The binder studied here, a nanobody, covers a surface of helices, strands and loops on coenzyme PQQ synthesis protein D (PqqD) from Intrasporangiaceae. Acidic, basic and hydrophobic side chains all lie within its footprint. Every structure and binding effect that follows is computed, not measured in a laboratory.

Target: MKVQRWEATDELLRDGEAAILIRGNVVRLTELSTVIYLLTDRAIDVRDLADQLESRFGVPTDDSTLRKTNDAVAELIRYGILRRA

Starting nanobody: QVQLVESGGGLVQAGGSLRLSCAASGRTSSIYAMGWFRQAPGKEREIVGAISWLSGRTYYADSVRGRVTISRDYAQNTVYLQMNSLKPEDTAVYYCAAHTSAVNFDPLSEGSYDYWGQGTQVTVSS

In silico complex, binder last:
Amino acid sequence: MKVQRWEATDELLRDGEAAILIRGNVVRLTELSTVIYLLTDRAIDVRDLADQLESRFGVPTDDSTLRKTNDAVAELIRYGILRRA
Amino acid sequence: QVQLVESGGGLVQAGGSLRLSCAASGRTSSIYAMGWFRQAPGKEREIVGAISWLSGRTYYADSVRGRVTISRDYAQNTVYLQMNSLKPEDTAVYYCAAHTSAVNFDPLSEGSYDYWGQGTQVTVSS
Repeated sequence: MKVQRWEATDELLRDGEAAILIRGNVVRLTELSTVIYLLTDRAIDVRDLADQLESRFGVPTDDSTLRKTNDAVAELIRYGILRRA
Repeated sequence: QVQLVESGGGLVQAGGSLRLSCAASGRTSSIYAMGWFRQAPGKEREIVGAISWLSGRTYYADSVRGRVTISRDYAQNTVYLQMNSLKPEDTAVYYCAAHTSAVNFDPLSEGSYDYWGQGTQVTVSS
């Protein structure tokens, strides 16, 4: 599955955590979701996204990061922040 | 479906130190951050601090700055609260909490946490 972020009306990034303005709402992202948001300016496969997150955070290669990435992506799609591409 | 269990509470002399633990189980892959809160008798529950799960970045309330340290064991799904230079006013029930949403993160706000442990009592004698 490939995903890509929607264009936000505005963004504020502070200390690795983003707040985005989308559809008149301010949404504050977790640290993980901020990195997902930054990496999805172009369409990316979720498996490749998880690999980049593992590298960035220096965590063990296992199914835990892929599960966490899939869950975060699904939630961000429900919030209208990401879309399937 | 996250369960949180605190441990390590007890009676300690003023000026002493104590380390609390919080073990997470269940769907731990949903945890994006963990927080420590406390509630003294007759007072509202207040933030102590928090830790982001992947990076280990920490956040502290001003009231505890310099006396507490939050850390985590990534592999054991466990977060710790190290408290030093304890005072009688630190007497409280200490709670572990988890933020399990990819959004609406405010590490120092009680409303940001959706799973809670049952708490562990810390009593600091003078």

Numbering runs sequentially along each chain, without an antibody scheme. Each mutant is built on the incumbent, the best design so far, and compared with it.

Q: In the binder's CDR3, Ala102 packs against the target's Ala72 and Glu75, and its backbone hydrogen-bonds to Thr30, Ser33 and Glu75. How should Ala102Leu rank in predicted binding?

A: Below the incumbent. Leucine adds contacts with the target's Leu32, Ser33 and Leu76, but binder residues 54, 55 and 74 each lose a packing contact. The larger side chain probably shifts the fit.

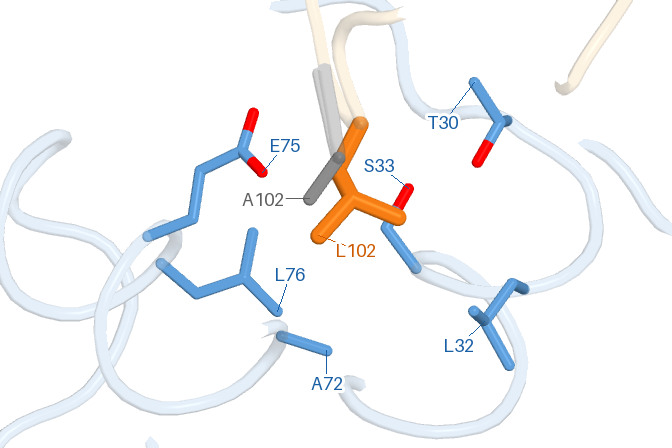
Ala102Leu near Thr30, Ala72 and Leu76, with the old side chain gray, the new one orange and target residues blue. These views use one predicted model apiece and draw its polar contacts as dashes; the text counts only contacts that most of the models share.

Q: Arg27 in CDR1 forms a salt bridge with the target's Asp71, and Val103 in CDR3 packs against its Val27 and Tyr79. What do Arg27Asn and Val103Glu do to predicted affinity?

A: They lower it sharply, and the model finds no reliable binding arrangement. Removing a charge pair and putting an acid on a hydrophobic patch could each be responsible.

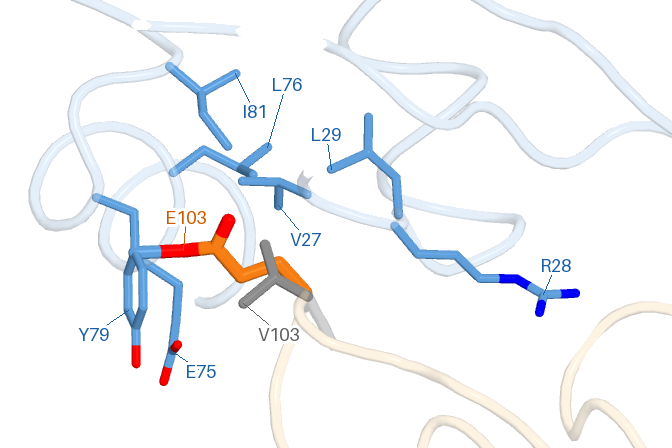
Val103Glu with the target's Val27, Glu75 and Tyr79.

Q: In CDR2, Ser52 grazes the target's Glu17 and Glu31, while Arg57 forms salt bridges with Asp15 and Glu17. Is Ser52Asp with Arg57Tyr a predicted improvement?

A: No, a large step backward, with no trustworthy pose to inspect. Adding an acid while removing the neighboring positive charge plausibly suits this acidic patch poorly.

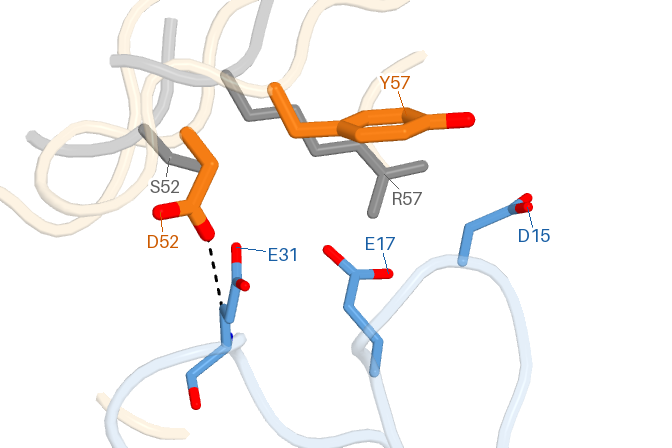
Ser52Asp and Arg57Tyr with the target's Asp15, Glu17 and Glu31.

Q: Ser29 in CDR1 rests against the target's Arg67, and its backbone hydrogen-bonds to Lys68. True or false: Ser29Tyr is expected to favor binding.

A: True, and this mutant becomes the incumbent. Tyrosine keeps both contacts, although the binder's Arg57 loses its bridge to Glu17. No new partner explains the gain, but a ring may cover more of the long arginine side chain.

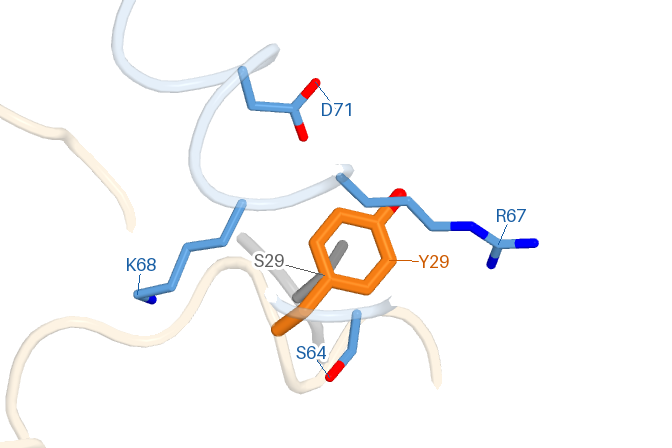
Ser29Tyr beside the target's Arg67, Lys68 and Asp71.

Q: Ser30 in CDR1 brushes the target's Lys68, and Leu54 in CDR2 packs against its Leu32 and Phe57. Do Ser30Asp and Leu54Ile leave predicted binding better or worse?

A: Far worse. Isoleucine keeps the packing and reaches Lys68, but the aspartate sits near the target's Asp71, and the binder's Arg27 loses its bridge to that residue. Repulsion is a likely cause, though neither mutation is tested alone.

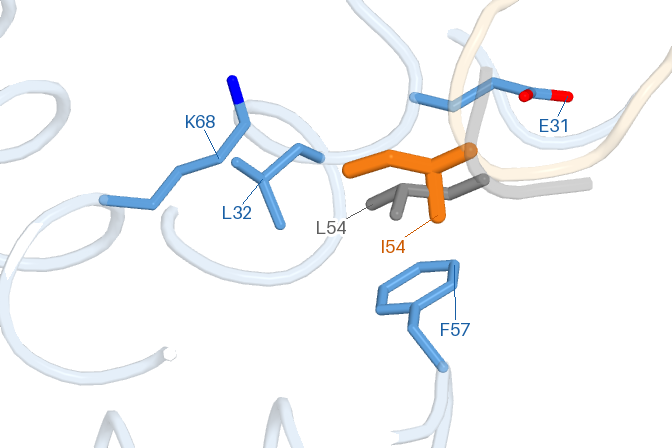
Leu54Ile with the target's Leu32, Phe57 and Lys68.

Q: Trp53 in CDR2 has no lasting contact with the target. Is Trp53Asn neutral for predicted binding?

A: Yes, roughly neutral, so the incumbent stays. Asparagine finds no partner either, suggesting that this side chain contributes little to the interface.

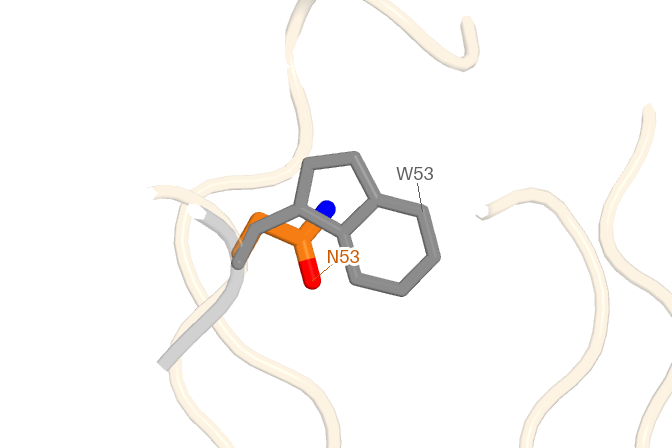
Trp53Asn, with no target residue near enough to draw.

Q: Tyr29 lies against the target's Arg67, and Arg57 pairs with its Asp15. Where should Tyr29Glu with Arg57Tyr rank in computed binding?

A: Below the incumbent. Glutamate makes a salt bridge with Arg67, but Tyr57 has no steady partner. The new bridge apparently cannot repay the loss of the ring, the arginine or both.

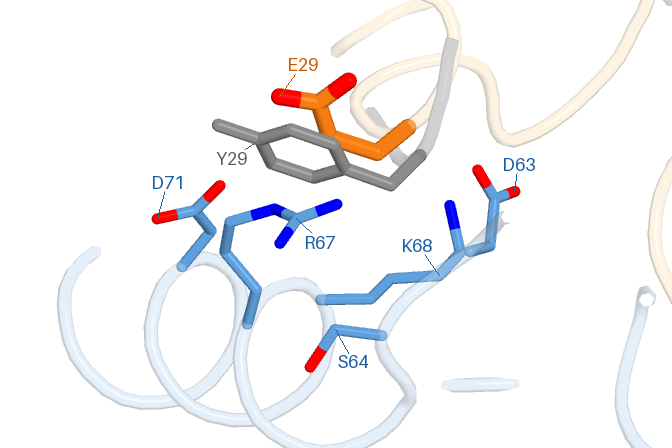
Tyr29Glu near the target's Arg67, Lys68 and Asp71.

Q: Ser52 makes only glancing contact with the target's Glu17 and Glu31. What does Ser52Val do to predicted affinity?

A: It leaves it about unchanged and is not kept. Valine packs against Glu31, so there seems to be room here, but little reward for hydrophobic bulk.

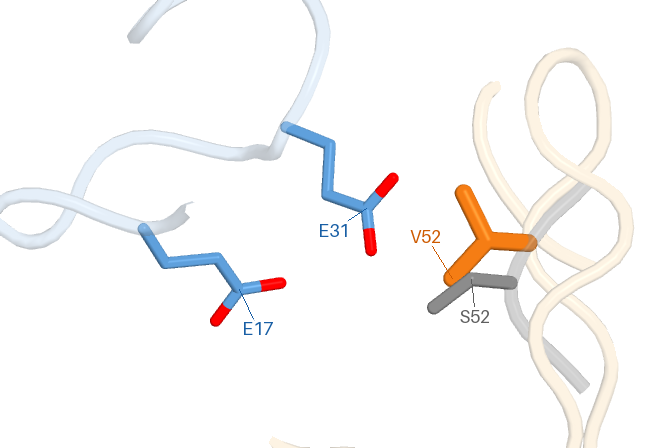
Ser52Val beside the target's Glu17 and Glu31.

Q: Tyr32 in CDR1 packs against the target's Thr30, Leu32 and Lys68, and Ser101 in CDR3 hydrogen-bonds to its Glu75. Does Tyr32Arg with Ser101Pro improve modelled binding?

A: No, it is on par, and the incumbent stands. Arginine pairs with the target's Asp71 and packs against Thr30 and Ala72. Proline gives up the Glu75 bond, and two CDR1 backbone bonds to Lys68 disappear. Gains and losses may cancel.

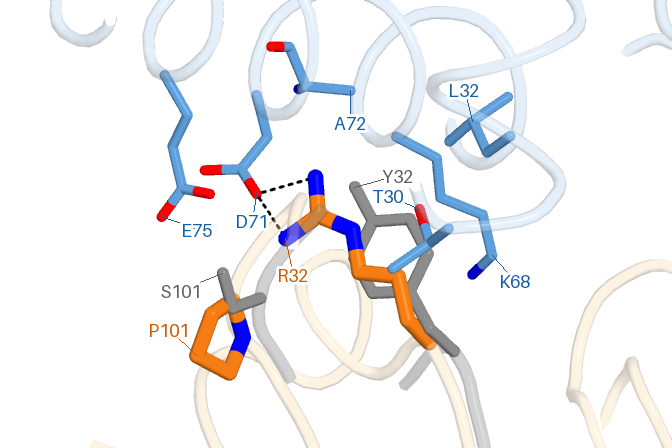
Tyr32Arg and Ser101Pro with the target's Lys68, Asp71 and Glu75.

Q: In CDR3, Asp106 now only skims the target's Arg28, and Ser112 has no steady contact. True or false: Asp106Glu with Ser112Ala is predicted to favor binding.

A: False; it is about unaffected, and neither mutation is kept. The longer glutamate forms a salt bridge with Arg28, while alanine finds no partner. Competition from water may make such a bridge worth little.

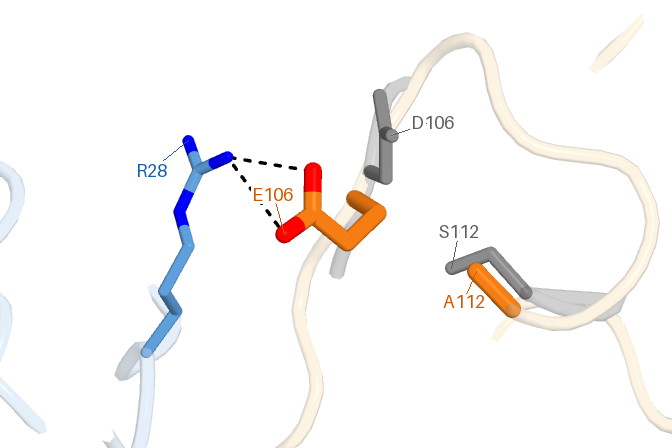
Asp106Glu and Ser112Ala, with the target's Arg28.

Q: Ser52 sits lightly by the target's Glu17 and Glu31, and Ser101 bonds to its Glu75. With Ser52Leu and Ser101Val, is binding expected to be better or worse?

A: Worse. Leucine packs against Glu31, while valine loses the hydrogen bond and makes only faint contacts. That loss may matter, but the proline mutant lost the same bond and held level, so the cause is uncertain.

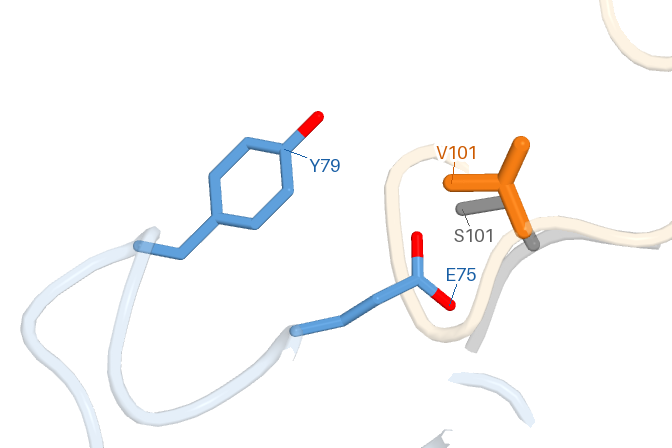
Ser101Val near the target's Glu75 and Tyr79.

Q: Leu54 packs against the target's Leu32 and Phe57, and Asp106 grazes its Arg28. Is Leu54Asp with Asp106Asn neutral in the prediction?

A: No, it is beneficial, and both mutations pass into the new incumbent. Asp54 keeps the packing and adds a salt bridge with the target's Lys68, while Asn106 still only grazes Arg28. A basic partner beside the hydrophobic patch plausibly explains the gain, though the two mutations cannot be separated.

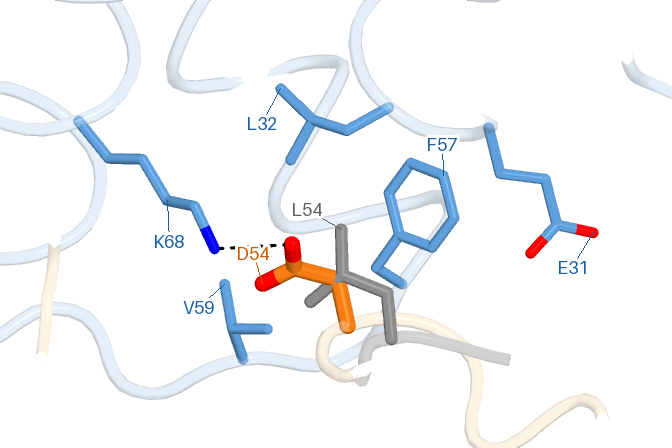
Leu54Asp with the target's Leu32, Phe57 and Lys68.

Q: Asn104 in CDR3 pairs backbone to backbone with the target's Arg28 and hydrogen-bonds to its Tyr79. How should Asn104Ile rank in predicted binding?

A: Far below the incumbent. The backbone pairing survives, but packing replaces the hydrogen bond to Tyr79. The site appears to need a polar side chain.

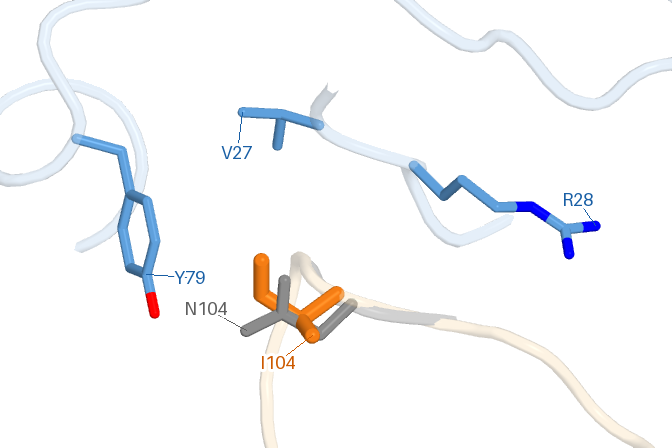
Asn104Ile with the target's Val27, Arg28 and Tyr79.

Q: Asn104 has those same bonds to the target's Arg28 and Tyr79. What does the smaller substitution Asn104Val do to predicted affinity?

A: It lowers it greatly. Valine also keeps the backbone pairing and merely packs against Tyr79, so size alone is an unlikely explanation. Both replacements lack the amide and branch close to the backbone, which may strain the loop.

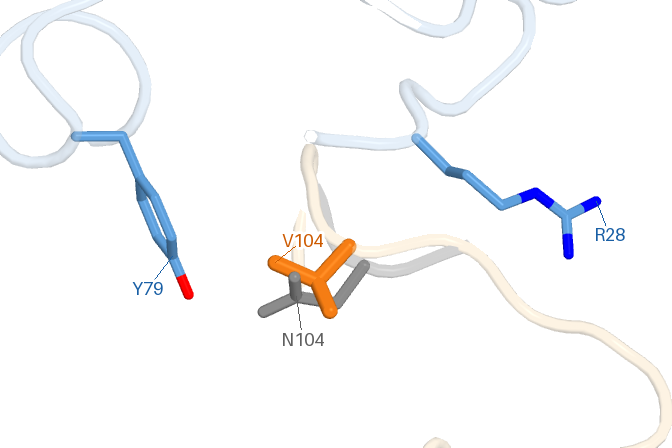
Asn104Val with the target's Arg28 and Tyr79.

Q: Ser52 now hydrogen-bonds to the target's Glu31, and Leu108 in CDR3 has no steady contact. Is Ser52Asp with Leu108Gly a predicted improvement?

A: Yes, and this pair is carried forward. Asp52 packs against Glu31 despite the like charges there and at Glu17, and Gly108 finds no partner. The binder's Arg57 moves its salt bridges from Asp15 and Glu17 to Glu31, and its framework Ala75 bonds to the target's Thr61. The arginine, absent from the earlier Ser52Asp mutant, may offset the repulsion, but the contacts do not settle which mutation helps.

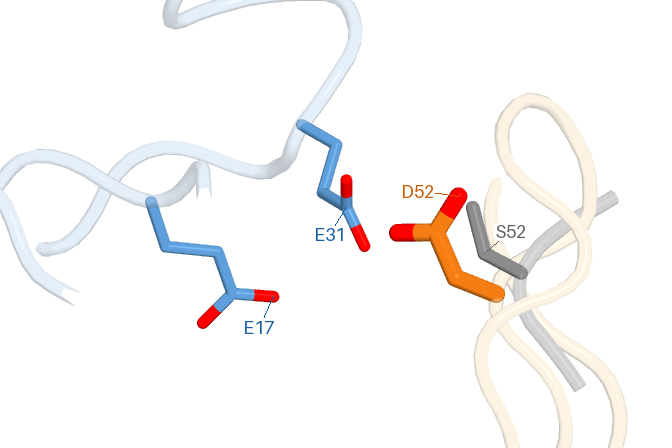
Ser52Asp beside the target's Glu17 and Glu31.

Q: Arg57 contacts the target's Asp15 and pairs with its Glu31, while Phe105 in CDR3 brushes Arg28 and Thr30. True or false: Arg57Pro with Phe105Tyr is expected to favor binding.

A: False; it strongly disfavors it. Tyrosine packs against the target's Glu17 and Thr30, but proline has no steady contact, and the binder's Asp54 loses its bridge to Lys68. Losing the positive charge and distorting CDR2 are plausible causes, though the tyrosine may share the blame.

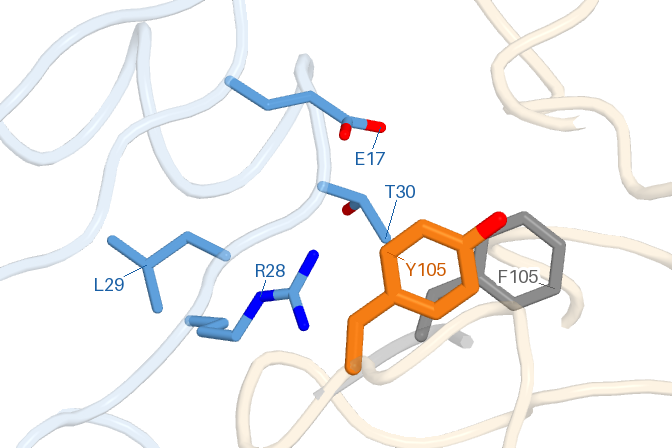
Phe105Tyr with the target's Glu17, Arg28 and Thr30.

The best design overall carries Ser29Tyr, Ser52Asp, Leu54Asp, Asp106Asn and Leu108Gly. It is predicted to bind far better than the starting nanobody, with a confidently modelled interface.

Final nanobody: QVQLVESGGGLVQAGGSLRLSCAASGRTYSIYAMGWFRQAPGKEREIVGAIDWDSGRTYYADSVRGRVTISRDYAQNTVYLQMNSLKPEDTAVYYCAAHTSAVNFNPGSEGSYDYWGQGTQVTVSS

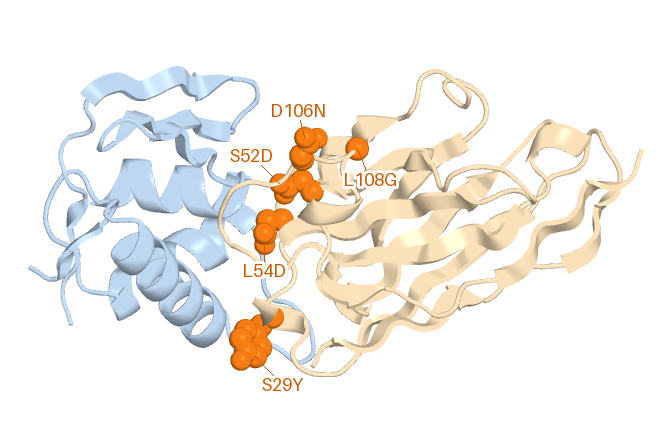
The final complex, target in pale blue and binder in pale orange, with side chains that differ from the start as orange spheres.

What does this target want from a binder? The predictions favor a CDR3 whose backbone pairs with the target's Arg28 and Thr30, with a small residue at 102, a hydrophobic one at 103 against the target's Val27 and Tyr79, and asparagine at 104. In CDR1 they favor tyrosine at 29, lying against the target's Arg67 and Lys68. In CDR2 they favor aspartate at 54 within reach of Lys68, and arginine at 57 facing the target's acids, although both lessons rest on paired mutations. Aspartate at 52 appears in the best design with that arginine beside it.

The predictions discourage bulk at 102 and branched hydrophobic residues at 104. Less certainly, they warn against removing Arg57 or placing acids at 30 and 103. An added contact, even a salt bridge, is not enough in itself to improve predicted binding.